Designing a minibinder for centrosomal protein of 104 kDa

The surface that the binder covers on centrosomal protein of 104 kDa runs from the start of the target chain, across short helices and a loop, to a strand. It mixes aliphatic and aromatic side chains with several acidic ones. Every structure and binding outcome described here is calculated, and none is measured.

Target sequence: GPHMDEHYLDNLCIFCGERSEEFTEEGLDLHYWKHCLMLTRCDHCKQVVEISSLTEHLLTECDKKDGFGKCYRCSEAVFKEELPRHIKHKDCNPAKPEKLANRCPLCHENFSPGEEAWKAHLMGPAGCTMNLRK

Starting binder sequence: QKKRKLLRIFRRKLRKMALRRINSLKKQGLFGSGGDGEESTSWKAQIKEQAAAFIAEMMEEEEEEEEEEQ

Backbone model:
Amino acid sequence: GPHMDEHYLDNLCIFCGERSEEFTEEGLDLHYWKHCLMLTRCDHCKQVVEISSLTEHLLTECDKKDGFGKCYRCSEAVFKEELPRHIKHKDCNPAKPEKLANRCPLCHENFSPGEEAWKAHLMGPAGCTMNLRK
Amino acid sequence: QKKRKLLRIFRRKLRKMALRRINSLKKQGLFGSGGDGEESTSWKAQIKEQAAAFIAEMMEEEEEEEEEEQ
């Protein structure tokens, strides 16, 4: 049967699921910092975060979180200085209920719910058009 | 079903620990130095503890399945 042993984590990126001989401890650090399609560096605090959690990061964890507010229409983090104008224009893509869809903070699209859908969206050729690590 | 849930929980814990580590190394200026600092030692112990707990849970489920097959 399936056996989880001491080698399960060898050379594995636990975010994108790729295995590579280059994924030594140091190689994985570089991969996380610069290359993994599931991760991004926050433009404001420079921390590495999961893209699927970027909005939550900006609103609750980021060193600059006090400068962000949440738009009730699109559910994304917006600079407080720009939030009144953002809401007044009403041209953002509305968010769907979380049960029904994931929301990408990079391309602002709603897509299928679930963790597998995030991989398809961020890593797939027909998915996110704004993932700069592609 | 239960094994898939356990694996998902384990992977989520590992992702959080990995992000804490890489972001902590950056703060201390230790990124790219090979991880010789005290923080590097501590997080390796934390990873080992989580992996051991997960392995123990998986072995318990395998024992239960073997008993049910008898």
């Amino acid at each position: 049967g399936p056996h989880m042993d001491e080698h399960y984590l060898d050379n594995l990126c636990i975010f994108c699921g790729e295995r590579s001989e280059e994924f030594t401890e140091e190689g994985l650090d570089l991969h996380y910092w610069k290359h993994c399609l599931m991760l991004t560096r926050c433009d404001h605090c420079k921390q590495v975060v999961e893209i699927s959690s970027l909005t939550e990061h900006l609103l609750t964890e980021c060193d600059k979180k006090d400068g962000f507010g949440k738009c009730y229409r699109c559910s994304e983090a917006v600079f407080k200085e720009e939030l009144p104008r953002h809401i007044k224009h009403k041209d953002c893509n509305p968010a769907k209920p979380e049960k029904l869809a994931n929301r990408c903070p990079l391309c602002h699209e709603n897509f299928s719910p679930g963790e597998e859908a995030w991989k398809a969206h961020l890593m797939g050729p027909a998915g996110c058009t704004m993932n700069l690590r592609k | 079903q239960k094994k898939r849930k356990l694996l998902r929980i384990f992977r989520r814990k590992l992702r959080k620990m990995a992000l804490r580590r890489i972001n902590s190394l950056k703060k201390q200026g230790l990124f790219g130095s090979g991880g010789d600092g005290e923080e590097s030692t501590s997080w390796k112990a934390q990873i080992k503890e989580q992996a051991a707990a997960f392995i123990a849970e998986m072995m318990e489920e395998e024992e239960e399945e073997e008993e049910e097959e008898q």

The binder has 70 residues, with two helices joined by a loop. Its first helix makes most of the contacts: L14, R15, A18 and L19 lie along target L9, I14 and F15, while I22 and N23 meet target V48 and R21 pairs with target E25 and D29. Binder K26 and the loop residue F31 rest against target W33. From the second helix, K44 reaches target E25 and F54 touches target M4. Each variant is made from the working design, the best so far, and compared with it. All mutations are in the binder.

1. Is the R11M, A51M variant predicted to bind more or less avidly than the starting design? Result: More avidly. In the first helix, R11 only grazes target Y8, whereas M11 settles against target Y8 and I14. In the second, A51 has no steady contact, whereas M51 reaches target M4 and L9. Flexible, nonpolar methionine seems to suit this hydrophobic patch, though the two contributions cannot be separated. Both mutations enter the working design.

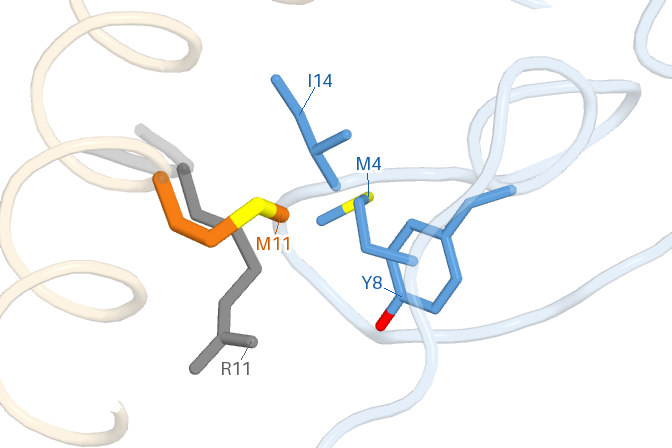
R11M beside target M4, Y8 and I14, with the old side chain in gray, the new one in orange and target residues in blue. Each close-up shows one of several predicted models, with close polar atoms joined by dashes; the discussion ignores those that don't recur across predictions.

2. Is the R8L, R15Y variant expected to be worse at binding than the working design? Result: Yes, worse. Binder R8 lies against target E115, a contact that leucine drops. Tyrosine keeps the contacts of R15 with target I14 and F15, but loses its hydrogen bond to the I14 backbone and its salt bridge to E115. Removing positive charge from the first helix near this glutamate is a likely cost. Neither mutation is kept.

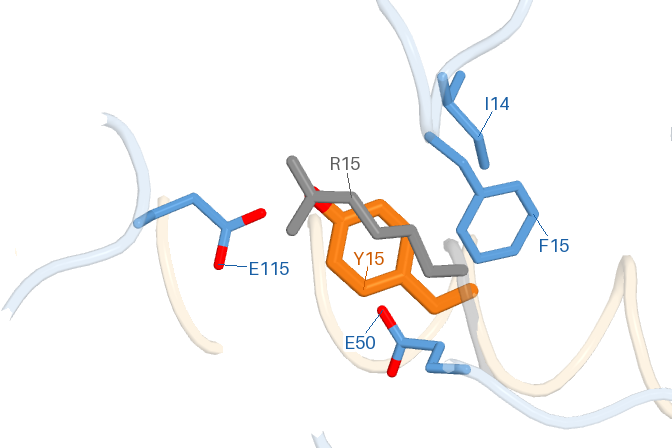
R15Y with target I14, F15, E50 and E115.

3. Is the pair I22R, S40H neutral for predicted binding? Result: No, it is severely detrimental. In the working design, I22 sits against target D29, and S40 in the second helix hydrogen-bonds to target E25. The variant cannot be placed reliably on the target, so its contacts are unknown. Arginine might look suited to an acidic neighbour, but it may be too long and polar for this spot; the bulkier histidine could also be responsible. The pair is discarded.

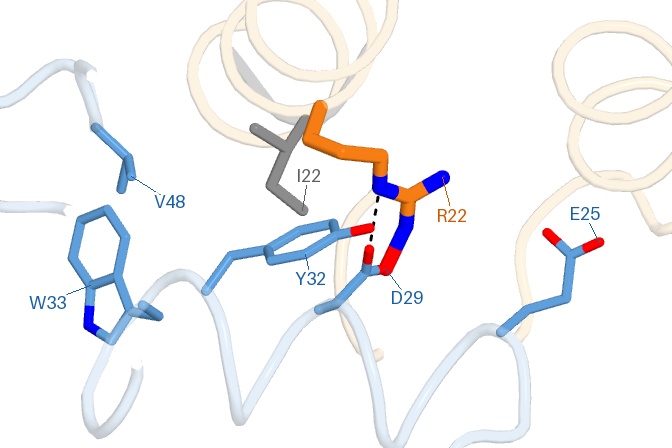
I22R among target E25, D29, Y32, W33 and V48.

4. Which tag fits the prediction for the L7F, K44D variant: better, worse or tie? Result: Tie. Near the start of the first helix, L7 touches target P2, and the larger phenylalanine adds target M4 and Y8. Meanwhile, D44 replaces a salt bridge to target E25 with a like charge close by, and binder R15 loses its bridge to target E115. A gain in packing may be cancelling an electrostatic loss. The working design stays as it is.

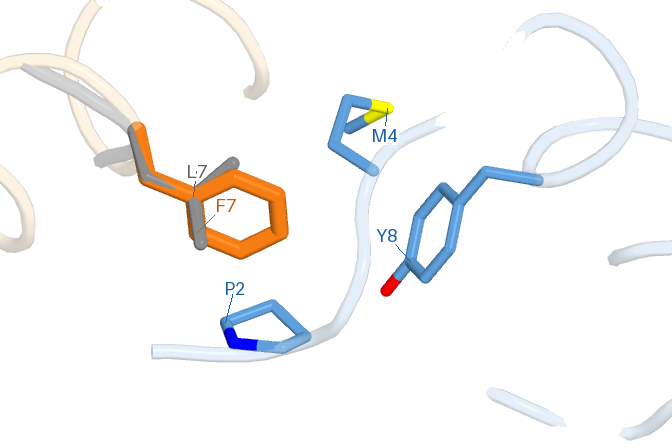
L7F next to target P2, M4 and Y8.

5. True or false: the L19D, K26Q variant is modelled to bind less tightly than the working design. Result: True, far less tightly. Binder L19 nestles among target F15, L39, V48 and V49, and K26 lies against target W33. No trustworthy binding arrangement emerges for the variant. Burying a charged aspartate among nonpolar groups is the likeliest problem, although K26Q is not tested alone. Both are dropped.

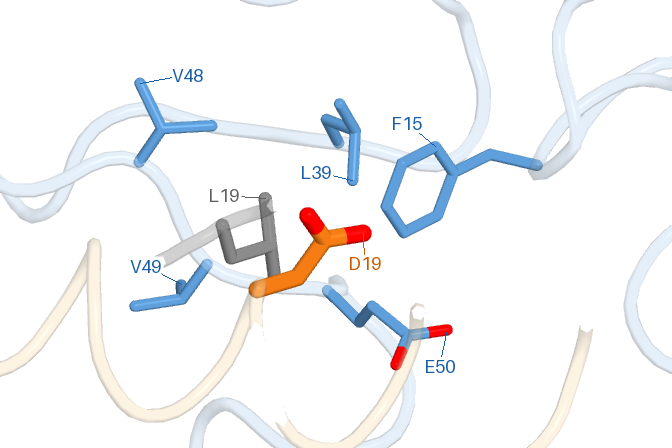
L19D, with the variant laid onto the earlier design's pose, near target F15, L39, V48, V49 and E50.

6. Is the pair R15P, K26Y predicted to harm or help the complex? Result: It is very harmful. Of the R15 contacts with target I14, F15 and E115, proline retains only F15. Y26 keeps target W33 and adds target K46, but binder F10, M11 and L14 lose their contacts with target M4, I14 and L9, respectively. Proline lacks the backbone NH that a helix needs, so it may distort this stretch. The working design is unchanged.

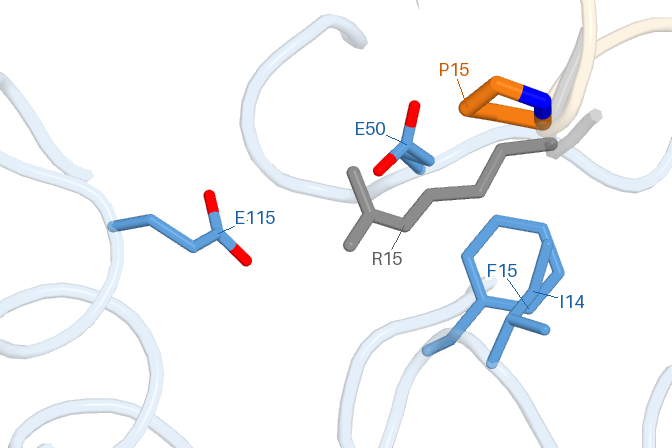
R15P with target I14, F15, E50 and E115.

7. Does the A18T, K26I variant bind less or more avidly than the working design in the prediction? Result: More avidly. Binder A18 touches target F15, and the slightly larger threonine reaches target Y32 as well. Isoleucine takes over the contact of K26 with target W33, offering the ring a compact, uncharged surface. Either could explain the gain, which comes despite binder L19 losing target V49 and binder I22 losing target D29. Both mutations are carried forward.

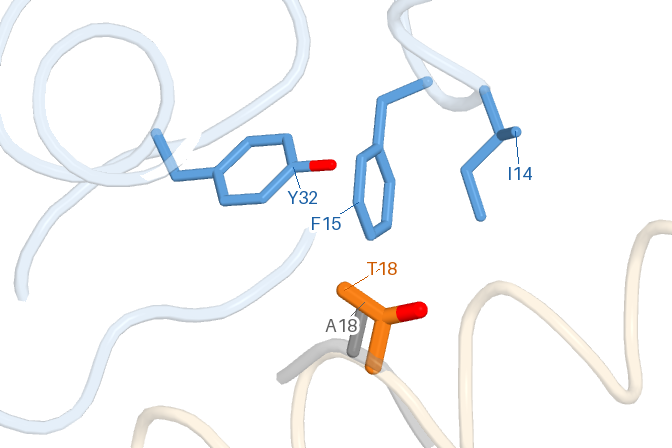
A18T beside target I14, F15 and Y32.

8. Is the R8K, M11F variant computed to be worse at binding than the working design? Result: No, they are comparable. K8 keeps the positive charge but only brushes target E115, against which R8 rests. M11 now touches target I14, and phenylalanine extends this to target M4 and Y8. The wider contact may offset the looser one, or neither may matter much. The working design retains R8 and M11.

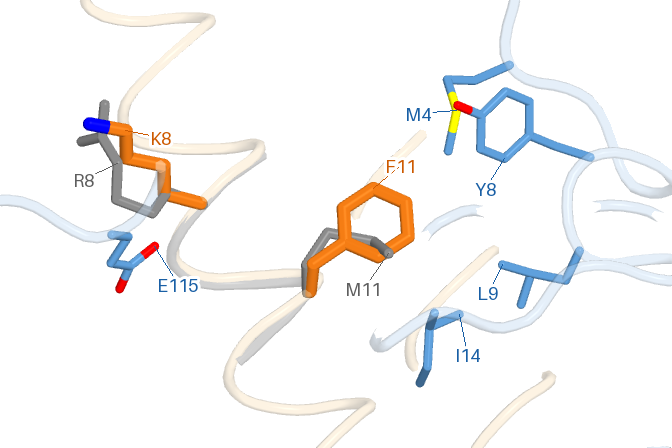
M11F and R8K with target M4, Y8, L9, I14 and E115.

9. Is the pair L7F, S33T expected to be neutral for binding? Result: No, it is beneficial. Here L7 just skims target M4, whereas F7 spreads over target P2, M4 and Y8. Binder position 33, in the loop, has no lasting target contact as serine or threonine. The contacts point to the aromatic ring, consistent with a masked gain in variant 4, but an indirect effect of S33T remains possible. Both join the working design.

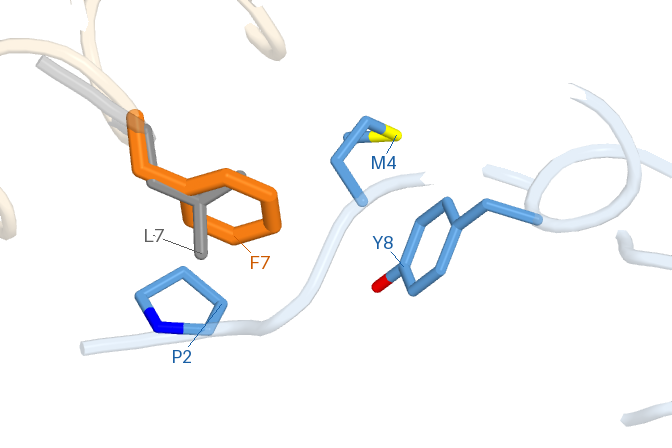
L7F next to target P2, M4 and Y8.

10. Should the T18M, I26M variant be tagged better, worse or tie for predicted binding? Result: Worse. The methionines keep the same target partners, F15 and Y32 for binder position 18 and W33 for position 26. Nearby, binder L14 and L19 gain contacts, but I22 loses target Y32 and V48, and K44 loses its bridge to target E25. The longer side chains may seat the helix less well. T18 and I26 stay.

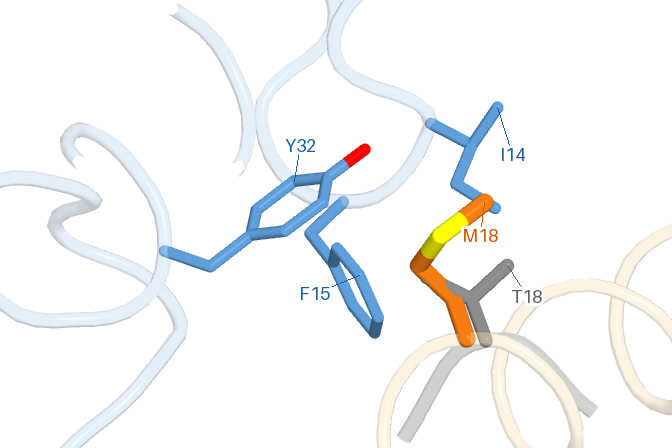
T18M beside target I14, F15 and Y32.

11. True or false: the K27E, M51V variant is predicted to bind less tightly than the working design. Result: False; binding is roughly equal. Binder position 27 hardly meets target Q47 with either charge, which probably explains its tolerance. The shorter V51 keeps target M4 but gives up target L9, and binder I22 loses target V48, with no clear net cost. Neither mutation is adopted.

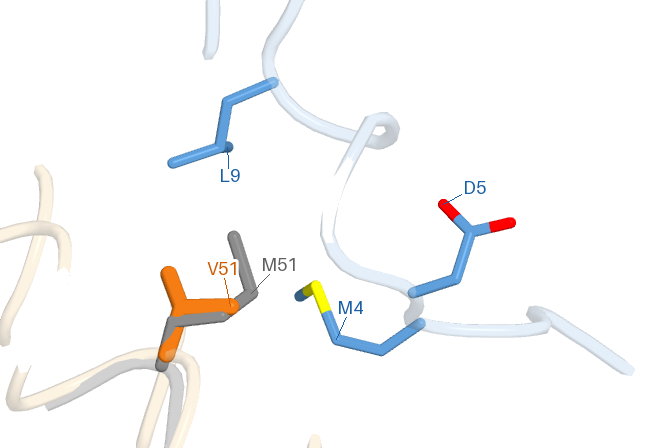
M51V near target M4, D5 and L9.

12. Is the pair F10L, R15P harmful or helpful to the modelled complex? Result: Very harmful. L10 lets go of target M4, which F10 touches. P15 still meets target I14 and F15 but cannot form the salt bridge that R15 now makes with target E50. Binder F7, M11 and R12 also lose target P2, I14 and E115, respectively. As in variant 6, proline probably disturbs the helix, though F10L may add to the damage. Both are rejected.

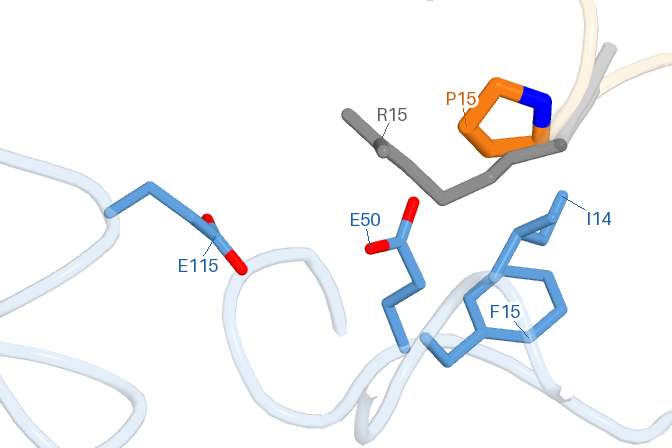
R15P with target I14, F15, E50 and E115.

13. Is the F31I, K44F variant expected to bind more or less avidly than the working design? Result: Less avidly. I31 keeps the loop's contacts with target D29 and W33, but with a smaller, nonaromatic side chain. F44 trades the salt bridge to target E25 for contacts with target T24, E25 and L28, plus a hydrogen bond from its backbone to E25. Binder L19 gains contacts and I22 exchanges partners, while F10 loses target M4. These mixed changes do not single out a cause. The working design stands.

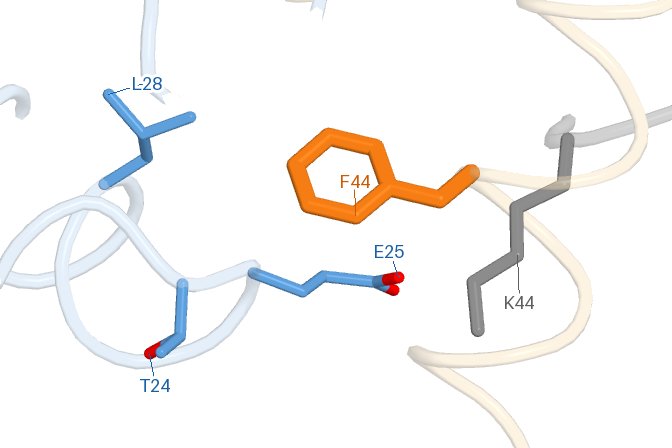
K44F alongside target T24, E25 and L28.

14. Is the F31I, F54N variant predicted to be worse at binding than the working design? Result: Yes, worse. This time I31 holds target W33 but loses target D29, and the small, polar N54 loses the contact of F54 with target M4. The binder shifts, separating its M51 from target M4 and breaking the bridge from its K44 to target E25. The two rings may help to hold it in position, and both are retained.

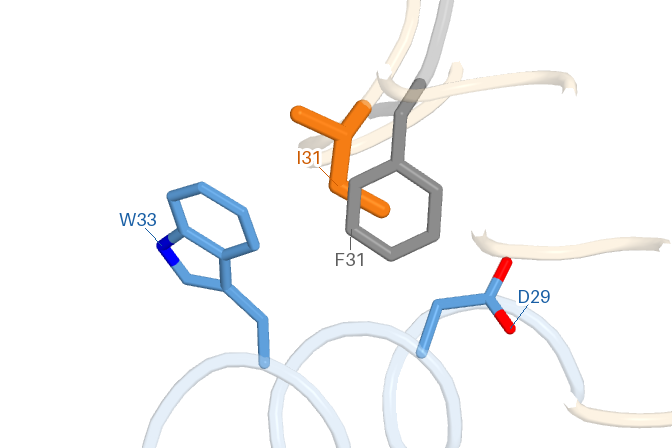
F31I against target D29 and W33.

15. Is the pair S40K, F54M neutral as far as computed binding goes? Result: No, it is detrimental. S40 now makes only glancing contact with target E25, whereas K40 forms salt bridges to target E25 and E26. However, binder R21 loses its own bridge to E25, and M54 fails to hold target M4. The lysine may partly displace an existing partner, while the missing ring may cost packing. Neither mutation is kept.

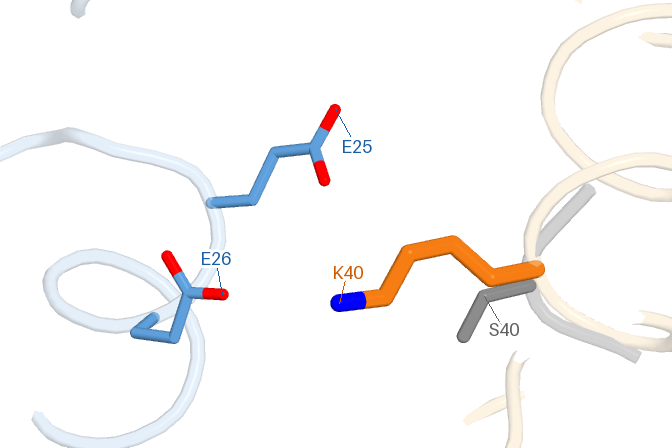
S40K near target E25 and E26.

16. Which tag does the prediction give the L19W, F54N variant: better, worse or tie? Result: Worse, by a wide margin. W19 hydrogen-bonds to the backbone of target V48 but gives up the leucine's nonpolar contacts with target F15 and V48. N54 scarcely reaches target M4, the binder shifts, and its R21 loses the bridge to target E25. Tryptophan is probably too bulky here, although F54N also accompanies the smaller decline in variant 14. Both are discarded.

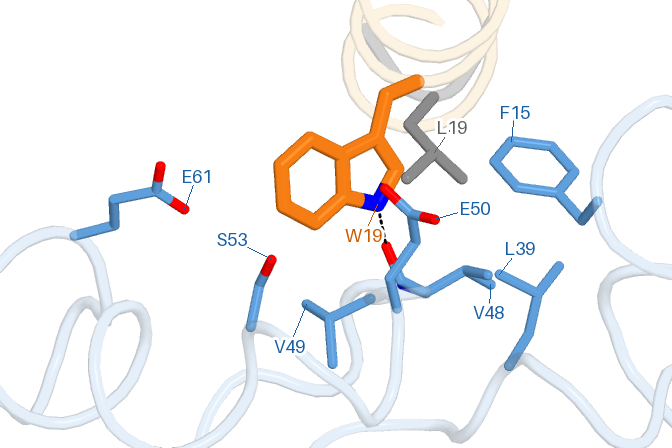
L19W among target F15, L39, V48, V49 and E50.

The best design overall is variant 9, which carries L7F, R11M, A18T, K26I, S33T and A51M. It is predicted to bind far better than the starting design, with a confidently modelled interface.

Final binder sequence: QKKRKLFRIFMRKLRKMTLRRINSLIKQGLFGTGGDGEESTSWKAQIKEQMAAFIAEMMEEEEEEEEEEQ

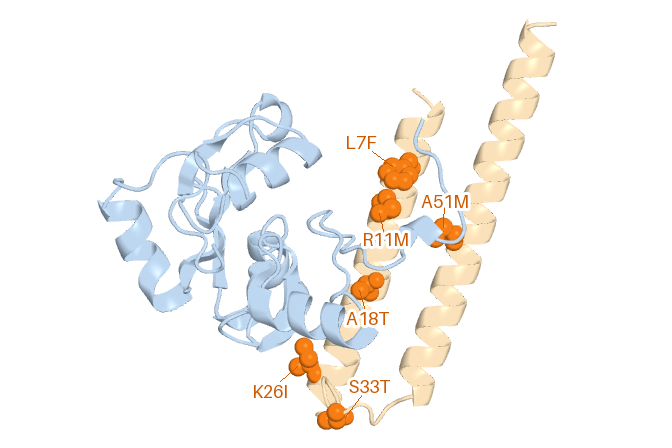
The whole final complex, with the target in pale blue, the binder in pale orange and the side chains that differ from the start as orange spheres.

Because the mutations come in pairs, the preferences at single positions are inferences. The predictions favor broad nonpolar coverage of target P2, M4, Y8, L9 and I14, supplied by binder F7, F10, M11, L14, M51, F54 and I55. Phenylalanine appears tolerable at binder position 11, as does valine at 51. Over target F15, Y32, W33 and V48, they favor a close fit: threonine at binder position 18, leucine at 19, isoleucine at 22 and 26, and phenylalanine at 31, with N23 hydrogen-bonding to the target V48 backbone.

Around these patches, the favored design sets positive side chains against the target's acids: binder R8 and R12 at target E115, R15 at target E50, R21 at target E25 and D29, and K44 at target E25. The predictions argue against proline at binder position 15, charge at 19 or 22, tryptophan at 19, methionines at 18 and 26 together, and giving up the rings at 31 and 54.